Scientist: A target phenylalanine lies among the helices that form this site on UPF0342 protein ANASTE_00866, from Anaerofustis. The design facing it is a 93-residue minibinder.

Target sequence: MNVYDKANDLAKAIKESDEFKRYKDAAVKVDQNEEHKKMIKNFMDFQYEFYLAQMKGEQPDEKRVEEFNVLYSTISNITDIKEFMEAQMYFARLMEDIQKTVAEASDTGLAFLNELVGK

Starting binder: SDESDRSAVKFLLIFIEDIVKRMKRGVADLEREIERAERRGDEKRVRKLRAQIRGIRKYAAKQVLTKLLMILLTLDDPDEQAAAVEEVKRLFE

Predicted starting complex, target first:
Amino acid sequence: MNVYDKANDLAKAIKESDEFKRYKDAAVKVDQNEEHKKMIKNFMDFQYEFYLAQMKGEQPDEKRVEEFNVLYSTISNITDIKEFMEAQMYFARLMEDIQKTVAEASDTGLAFLNELVGK
Amino acid sequence: SDESDRSAVKFLLIFIEDIVKRMKRGVADLEREIERAERRGDEKRVRKLRAQIRGIRKYAAKQVLTKLLMILLTLDDPDEQAAAVEEVKRLFE
């Protein structure tokens, strides 16, 4: 079996997946509402802020944690944002699982990006 | 649809930009801490801080790779795909 044919089949399968379609549908809905887009960006900002604190061995600022909890509660009650965050998570997880499978056979993709971010 | 493709790519580029920006900020903060630890002769702390930098860069690389691949799968046009790759490259400059 030709390796390139299998790679093309995988790409087609991803494009036809429920995860990919769900993400695209959710993205267009939140893209139409500027307030929702701001909430999504703020949520992502908090997640990275807390990840960096964790990597530094520091506790996040308590006031920032409280602000995050309020935002999280608000987002959880907005169907379009909740759907977008779920769809994005599932699509990213699918892609991460695929990358892990390929990376176990080859380290080429990570080596390329490690060079890029190392700049 | 074309509209859903554009929205999907827009958010992925926003996420990539945030990842790179925060990675650079986090690395810069830790490099300043390394300088202070080196002045004190605290070699154990310097090694710990360098390990944290490697972790931040590796996490950023994995997240950027995932999101860039999602962009390239969303775009049909090779010229648009090339433009997206170049835009991501510029974020690391």

How do they fit together?

Colleague: All structures here are modelled, and the binding effects are predicted from them, not measured. That phenylalanine is F84, and it meets F11 and F15 on the binder's first helix. The binder's second helix runs from target M55 and Y51 across to F91 and F20. Each candidate is compared with the parent, the best design so far.

Scientist: What does K10→R do in the first helix?

Colleague: Predicted binding is about the same, so the parent stays. Arginine keeps lysine's salt bridge to target D31 and avoids its close approach to the positive K37, with no evident benefit.

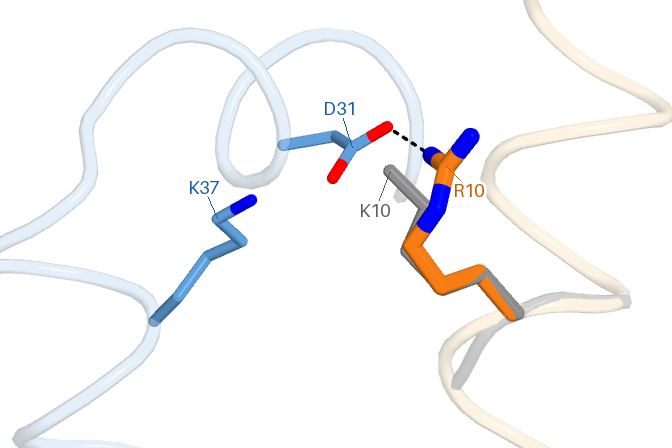
K10→R beside target D31 and K37, with the old side chain gray, the new one orange and target residues blue. Only one of the repeated predictions is pictured each time, with dashes for its possible hydrogen bonds; the text counts only contacts that most of the models share.

Scientist: And I56→V with L65→M, in the second helix?

Colleague: The pair is predicted to be neutral and is not kept. Binder I56 rests against target L52 and M55, while the shorter valine only grazes Y48 and M55. At binder position 65, packing on target Q99 and L113 dwindles to a brush with Q99. Snug packing at these spots seems dispensable.

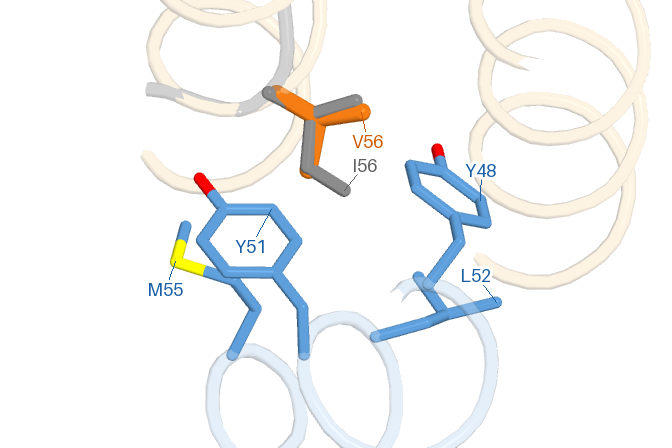
I56→V with target Y48, Y51, L52 and M55.

Scientist: How about D5→N in the first helix with R57→L in the second?

Colleague: Predicted binding holds steady, and neither is adopted. Asparagine replaces the salt bridge to target K24 with a hydrogen bond, which may be an adequate exchange. Binder R57 has only a glancing contact with target V117 to lose.

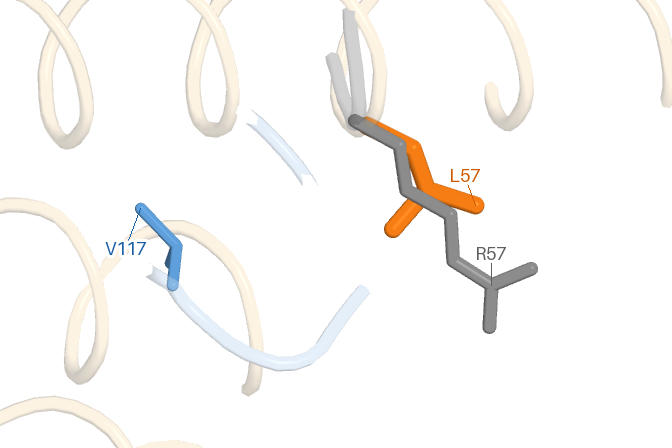
R57→L near target V117.

Scientist: What happens with F15→K, midway along the first helix?

Colleague: It is predicted to bind worse and is dropped. The parent's ring lies against target I40, M44, F84 and Q88, whereas the lysine candidate has no reliable placement. Burying a charge in that largely hydrophobic patch is probably costly.

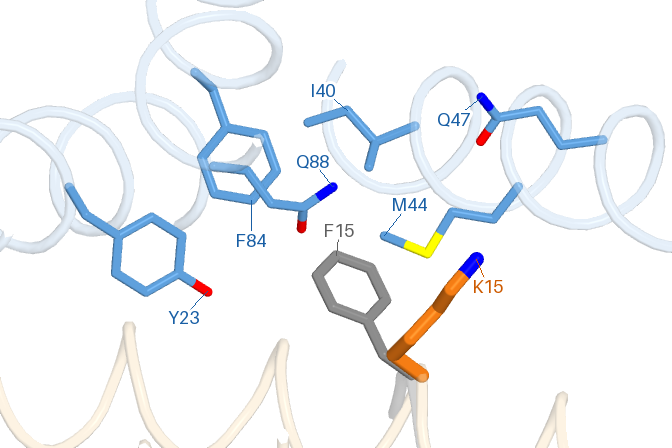
F15→K among target Y23, I40, M44, Q47, F84 and Q88.

Scientist: What about V64→M in the second helix and F92→L in the third?

Colleague: They make no real difference to predicted binding, so the parent stands. Binder position 64 has no lasting target contact either way. Leucine gives up the ring's packing on target V117, suggesting that this contact contributes little.

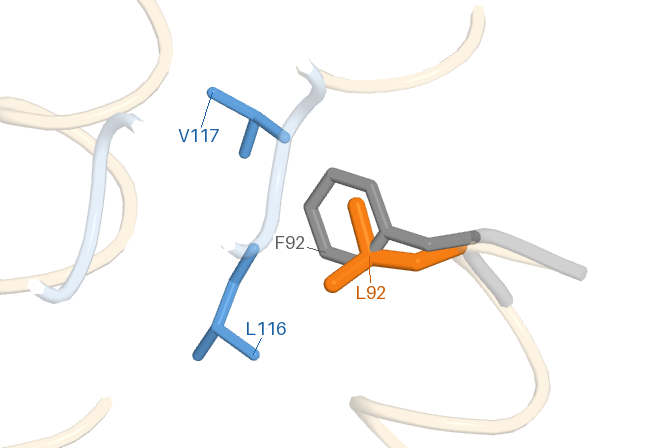
F92→L near target L116 and V117.

Scientist: And if V64→M comes with S7→L in the first helix?

Colleague: That brings a predicted loss, and both are left behind. The small binder S7 fits against target A27 and V28 and hydrogen-bonds to D31. Leucine may crowd that space, though the candidate's placement is uncertain. Since V64→M is tolerated in the previous pairing, suspicion falls on position 7.

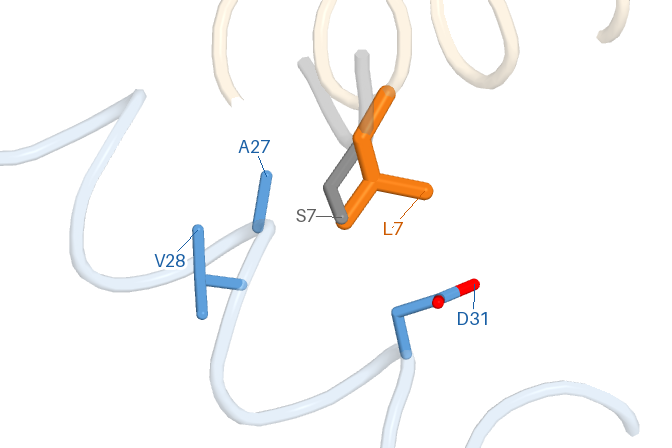
S7→L with target A27, V28 and D31.

Scientist: How does S7→Q fare with R57→S?

Colleague: This pair is also predicted to impair binding and is discarded. No dependable bound arrangement emerges. Glutamine can hydrogen-bond but, like leucine, is larger than serine, so limited room beside target A27 and V28 would fit both results. Neither candidate isolates position 7, however.

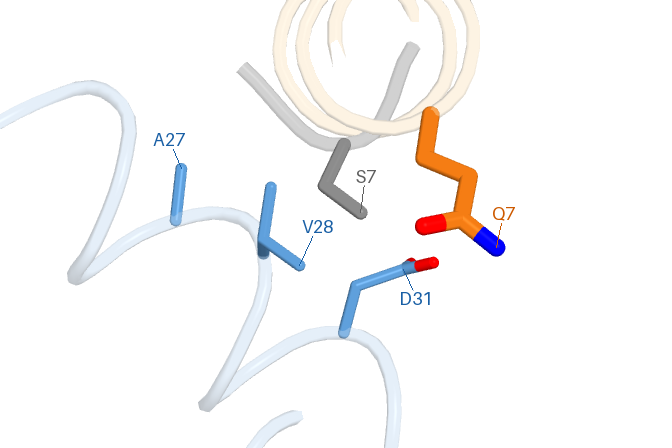
S7→Q with target A27, V28 and D31.

Scientist: What does L12→F do in the first helix?

Colleague: It gives a predicted gain, and this candidate becomes the parent. Leucine reaches target Y23, while phenylalanine covers A27 as well, plausibly filling the hydrophobic surface better. The binder also shifts: its G55 backbone hydrogen-bonds to target Y51, its K67 bonds to target Q88, and its M70 meets target F20. Some packing near the binder's N-terminus is lost. The benefit may come partly from this repositioning.

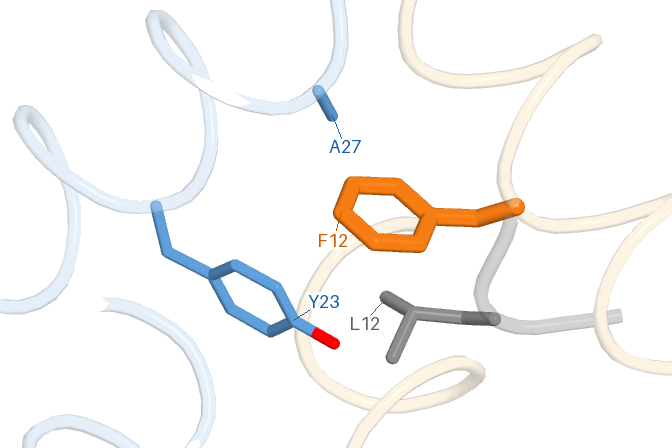
L12→F beside target Y23 and A27.

Scientist: What about F15→P with I19→R on that helix?

Colleague: The predicted loss is large, so the parent is retained. Binder F15 now packs against target M44 and F84, and binder I19 has no steady partner. The candidate cannot be placed with confidence. Proline removes the ring and probably disrupts the helix, although arginine may contribute to the loss too.

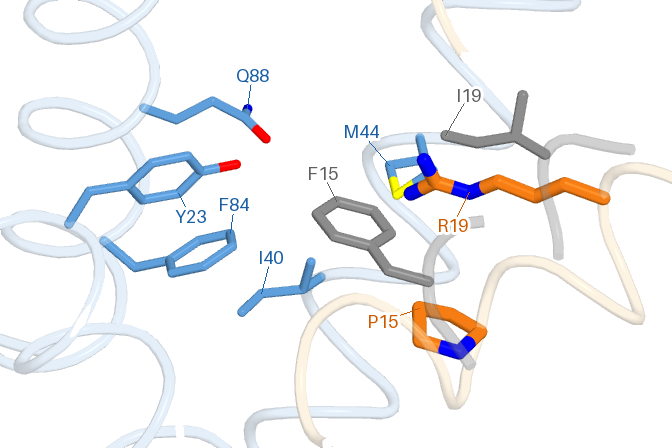
F15→P and I19→R laid onto the parent's pose, with target Y23, I40, M44, F84 and Q88.

Scientist: And F12→V on its own?

Colleague: Valine is predicted to bind worse, so phenylalanine stays. The ring's packing against target Y23 and A27 fades to a light touch. With phenylalanine ahead of both leucine and valine, this position appears to reward reach and a broad nonpolar surface.

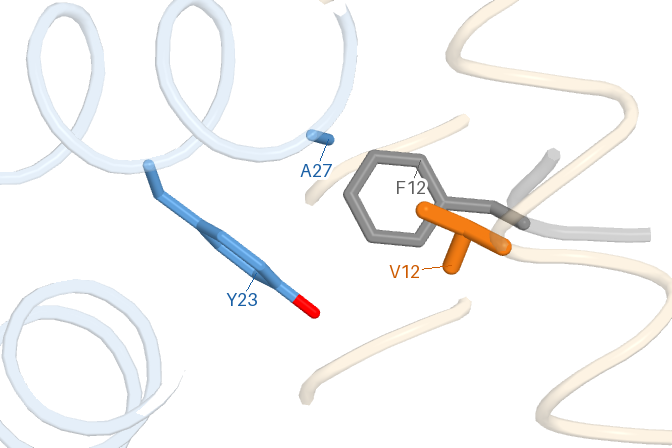
F12→V beside target Y23 and A27.

Scientist: What comes of R22→K in the first helix with L73→Y in the second?

Colleague: Binding is predicted to be much the same, and neither carries forward. Lysine preserves the salt bridge to target D45 and the contact with Y48. Tyrosine still lies against target I14, K15 and F20, trading F91 for A11. Each seems able to do its predecessor's job.

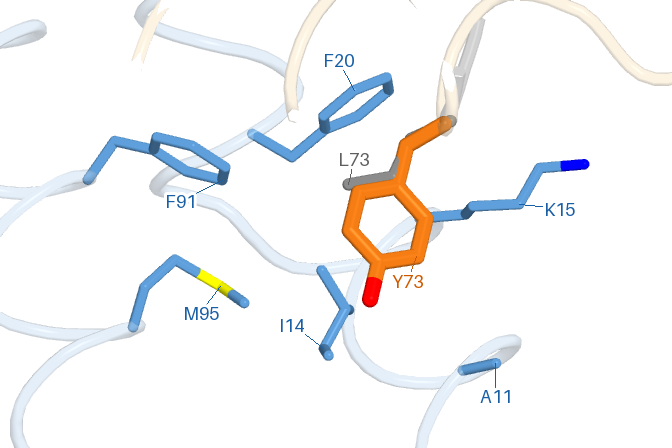
L73→Y among target A11, I14, K15, F20, F91 and M95.

Scientist: How about I14→E in the first helix with T66→L in the second?

Colleague: Together they are predicted to improve binding, and both enter the parent. Binder I14 has no stable target contact, but glutamate forms salt bridges with target K37 and K41, despite sitting near the acidic D31 and E34. At binder position 66, threonine packs on target A92, and leucine extends that to F91. Charge pairing and added hydrophobic contact are both plausible causes, and this candidate cannot separate them.

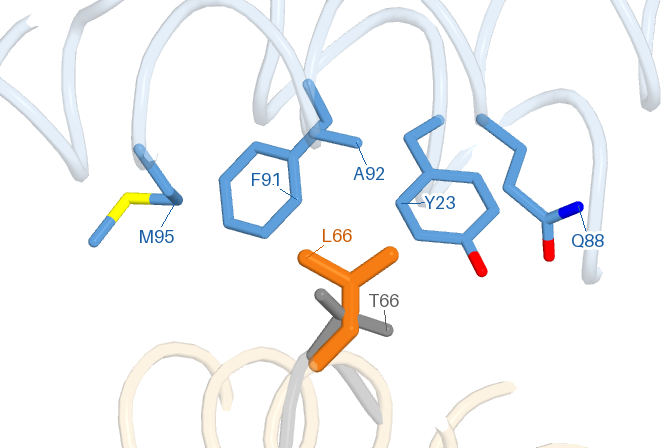
T66→L with target Y23, Q88, F91, A92 and M95.

Scientist: What if K10→R is combined with R22→M?

Colleague: There is a predicted loss, and the pair is set aside. Methionine retains packing on target M44, D45 and Y48 but cannot make arginine's salt bridge to D45. Binder R10 gains a bridge to target D31, apparently without compensating. As K10→R is neutral in the starting design and the K22 candidate holds level, the missing charge at 22 is the likelier cause.

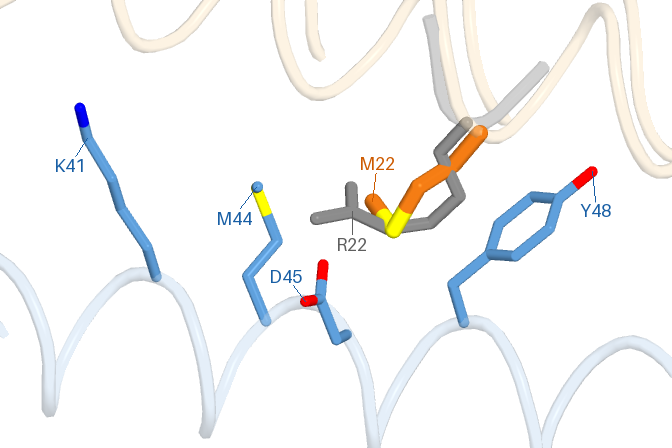
R22→M beside target K41, M44, D45 and Y48.

Scientist: And F11→R with L30→I, both in the first helix?

Colleague: That candidate is predicted to bind far worse and goes no further. Binder F11 nestles among target A27, V30, D31, K37 and F84. Arginine gains a salt bridge to D31, but loses V30 and F84 and puts positive charge beside K37. Binder E14 also loses its bridge to that lysine. Binder position 30 gives up only a faint contact with target K56, so losing the ring probably matters more.

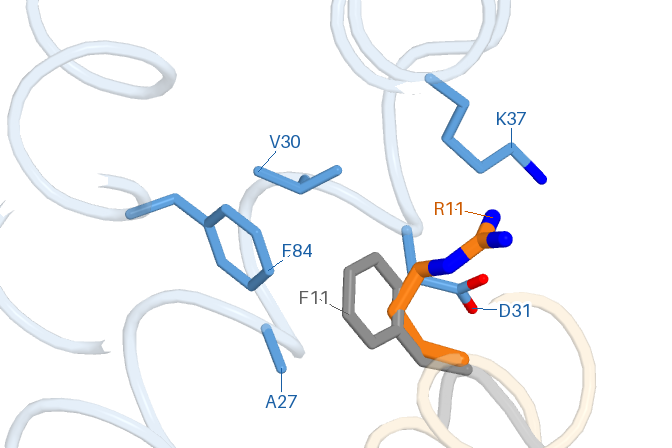
F11→R among target A27, V30, D31, K37 and F84.

Scientist: What about K10→P with K67→L in the second helix?

Colleague: Predicted binding hardly moves, and the parent remains. Proline removes a positive charge near target K37, while binder S7 loses its hydrogen bond to target D31. Leucine exchanges the hydrogen bond to target Q88 for light contact with Y23 and Q88. Proline usually strains a helix, and the contacts do not fully explain its tolerance here.

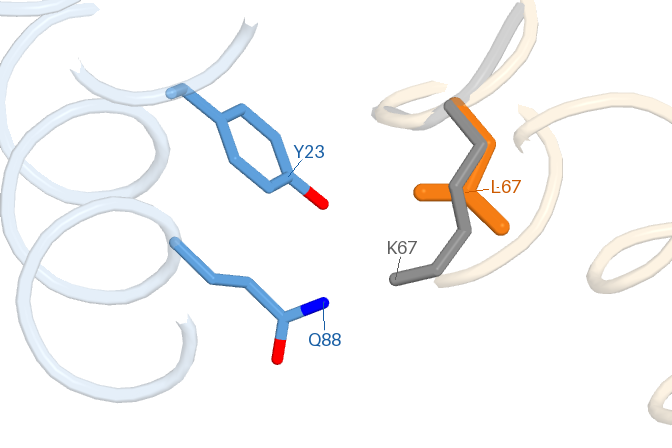
K67→L near target Y23 and Q88.

Scientist: How do Q52→E and M70→A fare in the second helix?

Colleague: They come out level in predicted binding and are not taken up. Glutamate packs on target M55 and K56 as glutamine does. Alanine keeps target Y23 but loses methionine's contacts with F20, K24 and F91. Why shedding that much packing costs so little is unclear.

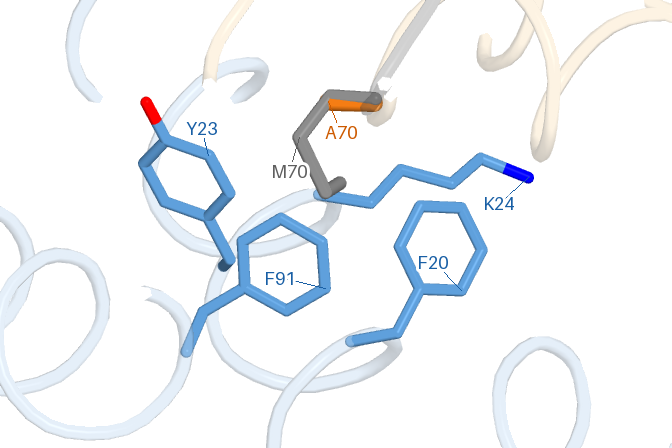
M70→A with target F20, Y23, K24 and F91.

Scientist: And L30→M with L66→S?

Colleague: These substitutions are predicted to impair binding, so both leucines stay. Methionine only skims target L52, M55 and K56, where leucine brushes K56. Serine keeps target F91 but loses A92, and binder E14 loses its bridge to target K41. A preference for leucine over small polar residues at 66 would fit both serine and threonine, though neither comparison isolates it.

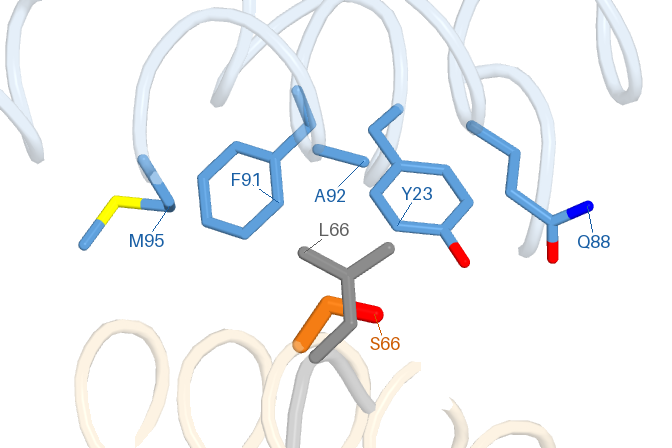
L66→S with target Y23, Q88, F91, A92 and M95.

Scientist: What happens with S4→E and F15→L in the first helix?

Colleague: This candidate is predicted to bind better, and both are kept. Glutamate packs against target V28, which serine scarcely reaches. Leucine keeps the ring's contacts with target K41 and M44, gives up K37 and I40, and picks up F84. Meanwhile binder F11 gains target I40, and binder F12 gains target F84. A smaller hydrophobic residue may let the neighbouring rings settle in, but the credit could belong to either substitution.

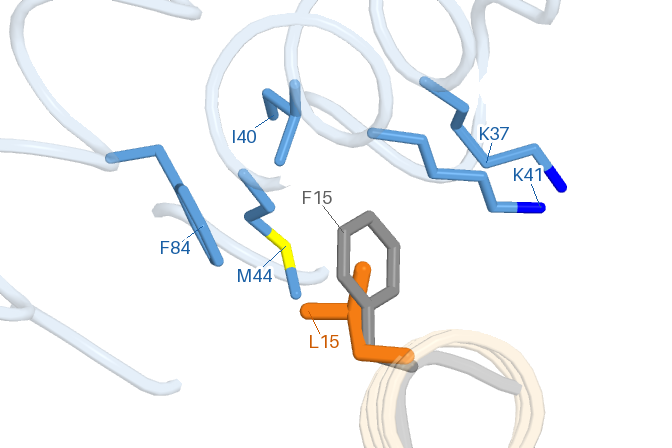
F15→L among target K37, I40, K41, M44 and F84.

Scientist: Which design is best overall?

Colleague: That one, carrying S4→E, L12→F, I14→E, F15→L and T66→L. It is predicted to bind far better than the start, with a confidently modelled interface.

Final binder: SDEEDRSAVKFFLELIEDIVKRMKRGVADLEREIERAERRGDEKRVRKLRAQIRGIRKYAAKQVLLKLLMILLTLDDPDEQAAAVEEVKRLFE

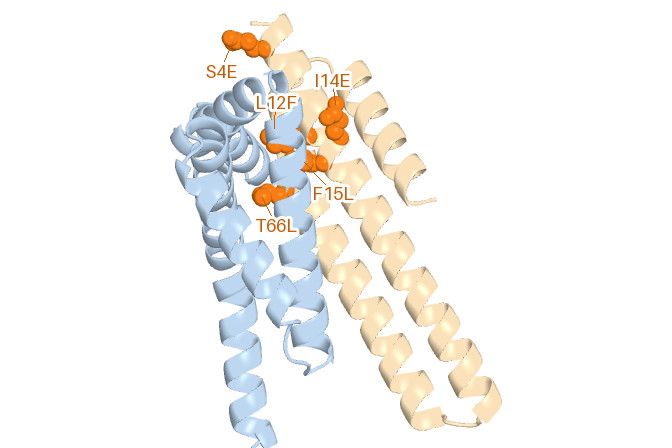
The final complex, with the target pale blue, the binder pale orange and side chains that differ from the start as orange spheres.

Scientist: So what does this target want from a binder?

Colleague: The predictions favor a hydrophobic cluster around target F84, with phenylalanines at binder positions 11 and 12 and a nonpolar residue such as leucine at 15. Around it, they favor a small residue at binder position 7 and a positive charge at 22, facing target D45. Binder L66 against target F91 and A92, binder E14 near target K37 and binder E4 on target V28 also belong to the preferred design, although each arrives as part of a pair.

The predicted losses argue against positive charge at binder positions 11 or 15, proline at 15 and a small side chain at 12. They also caution against bulk at 7, a neutral residue at 22 and serine at 66. Of these warnings, only lysine at 15 and valine at 12 rest on single substitutions.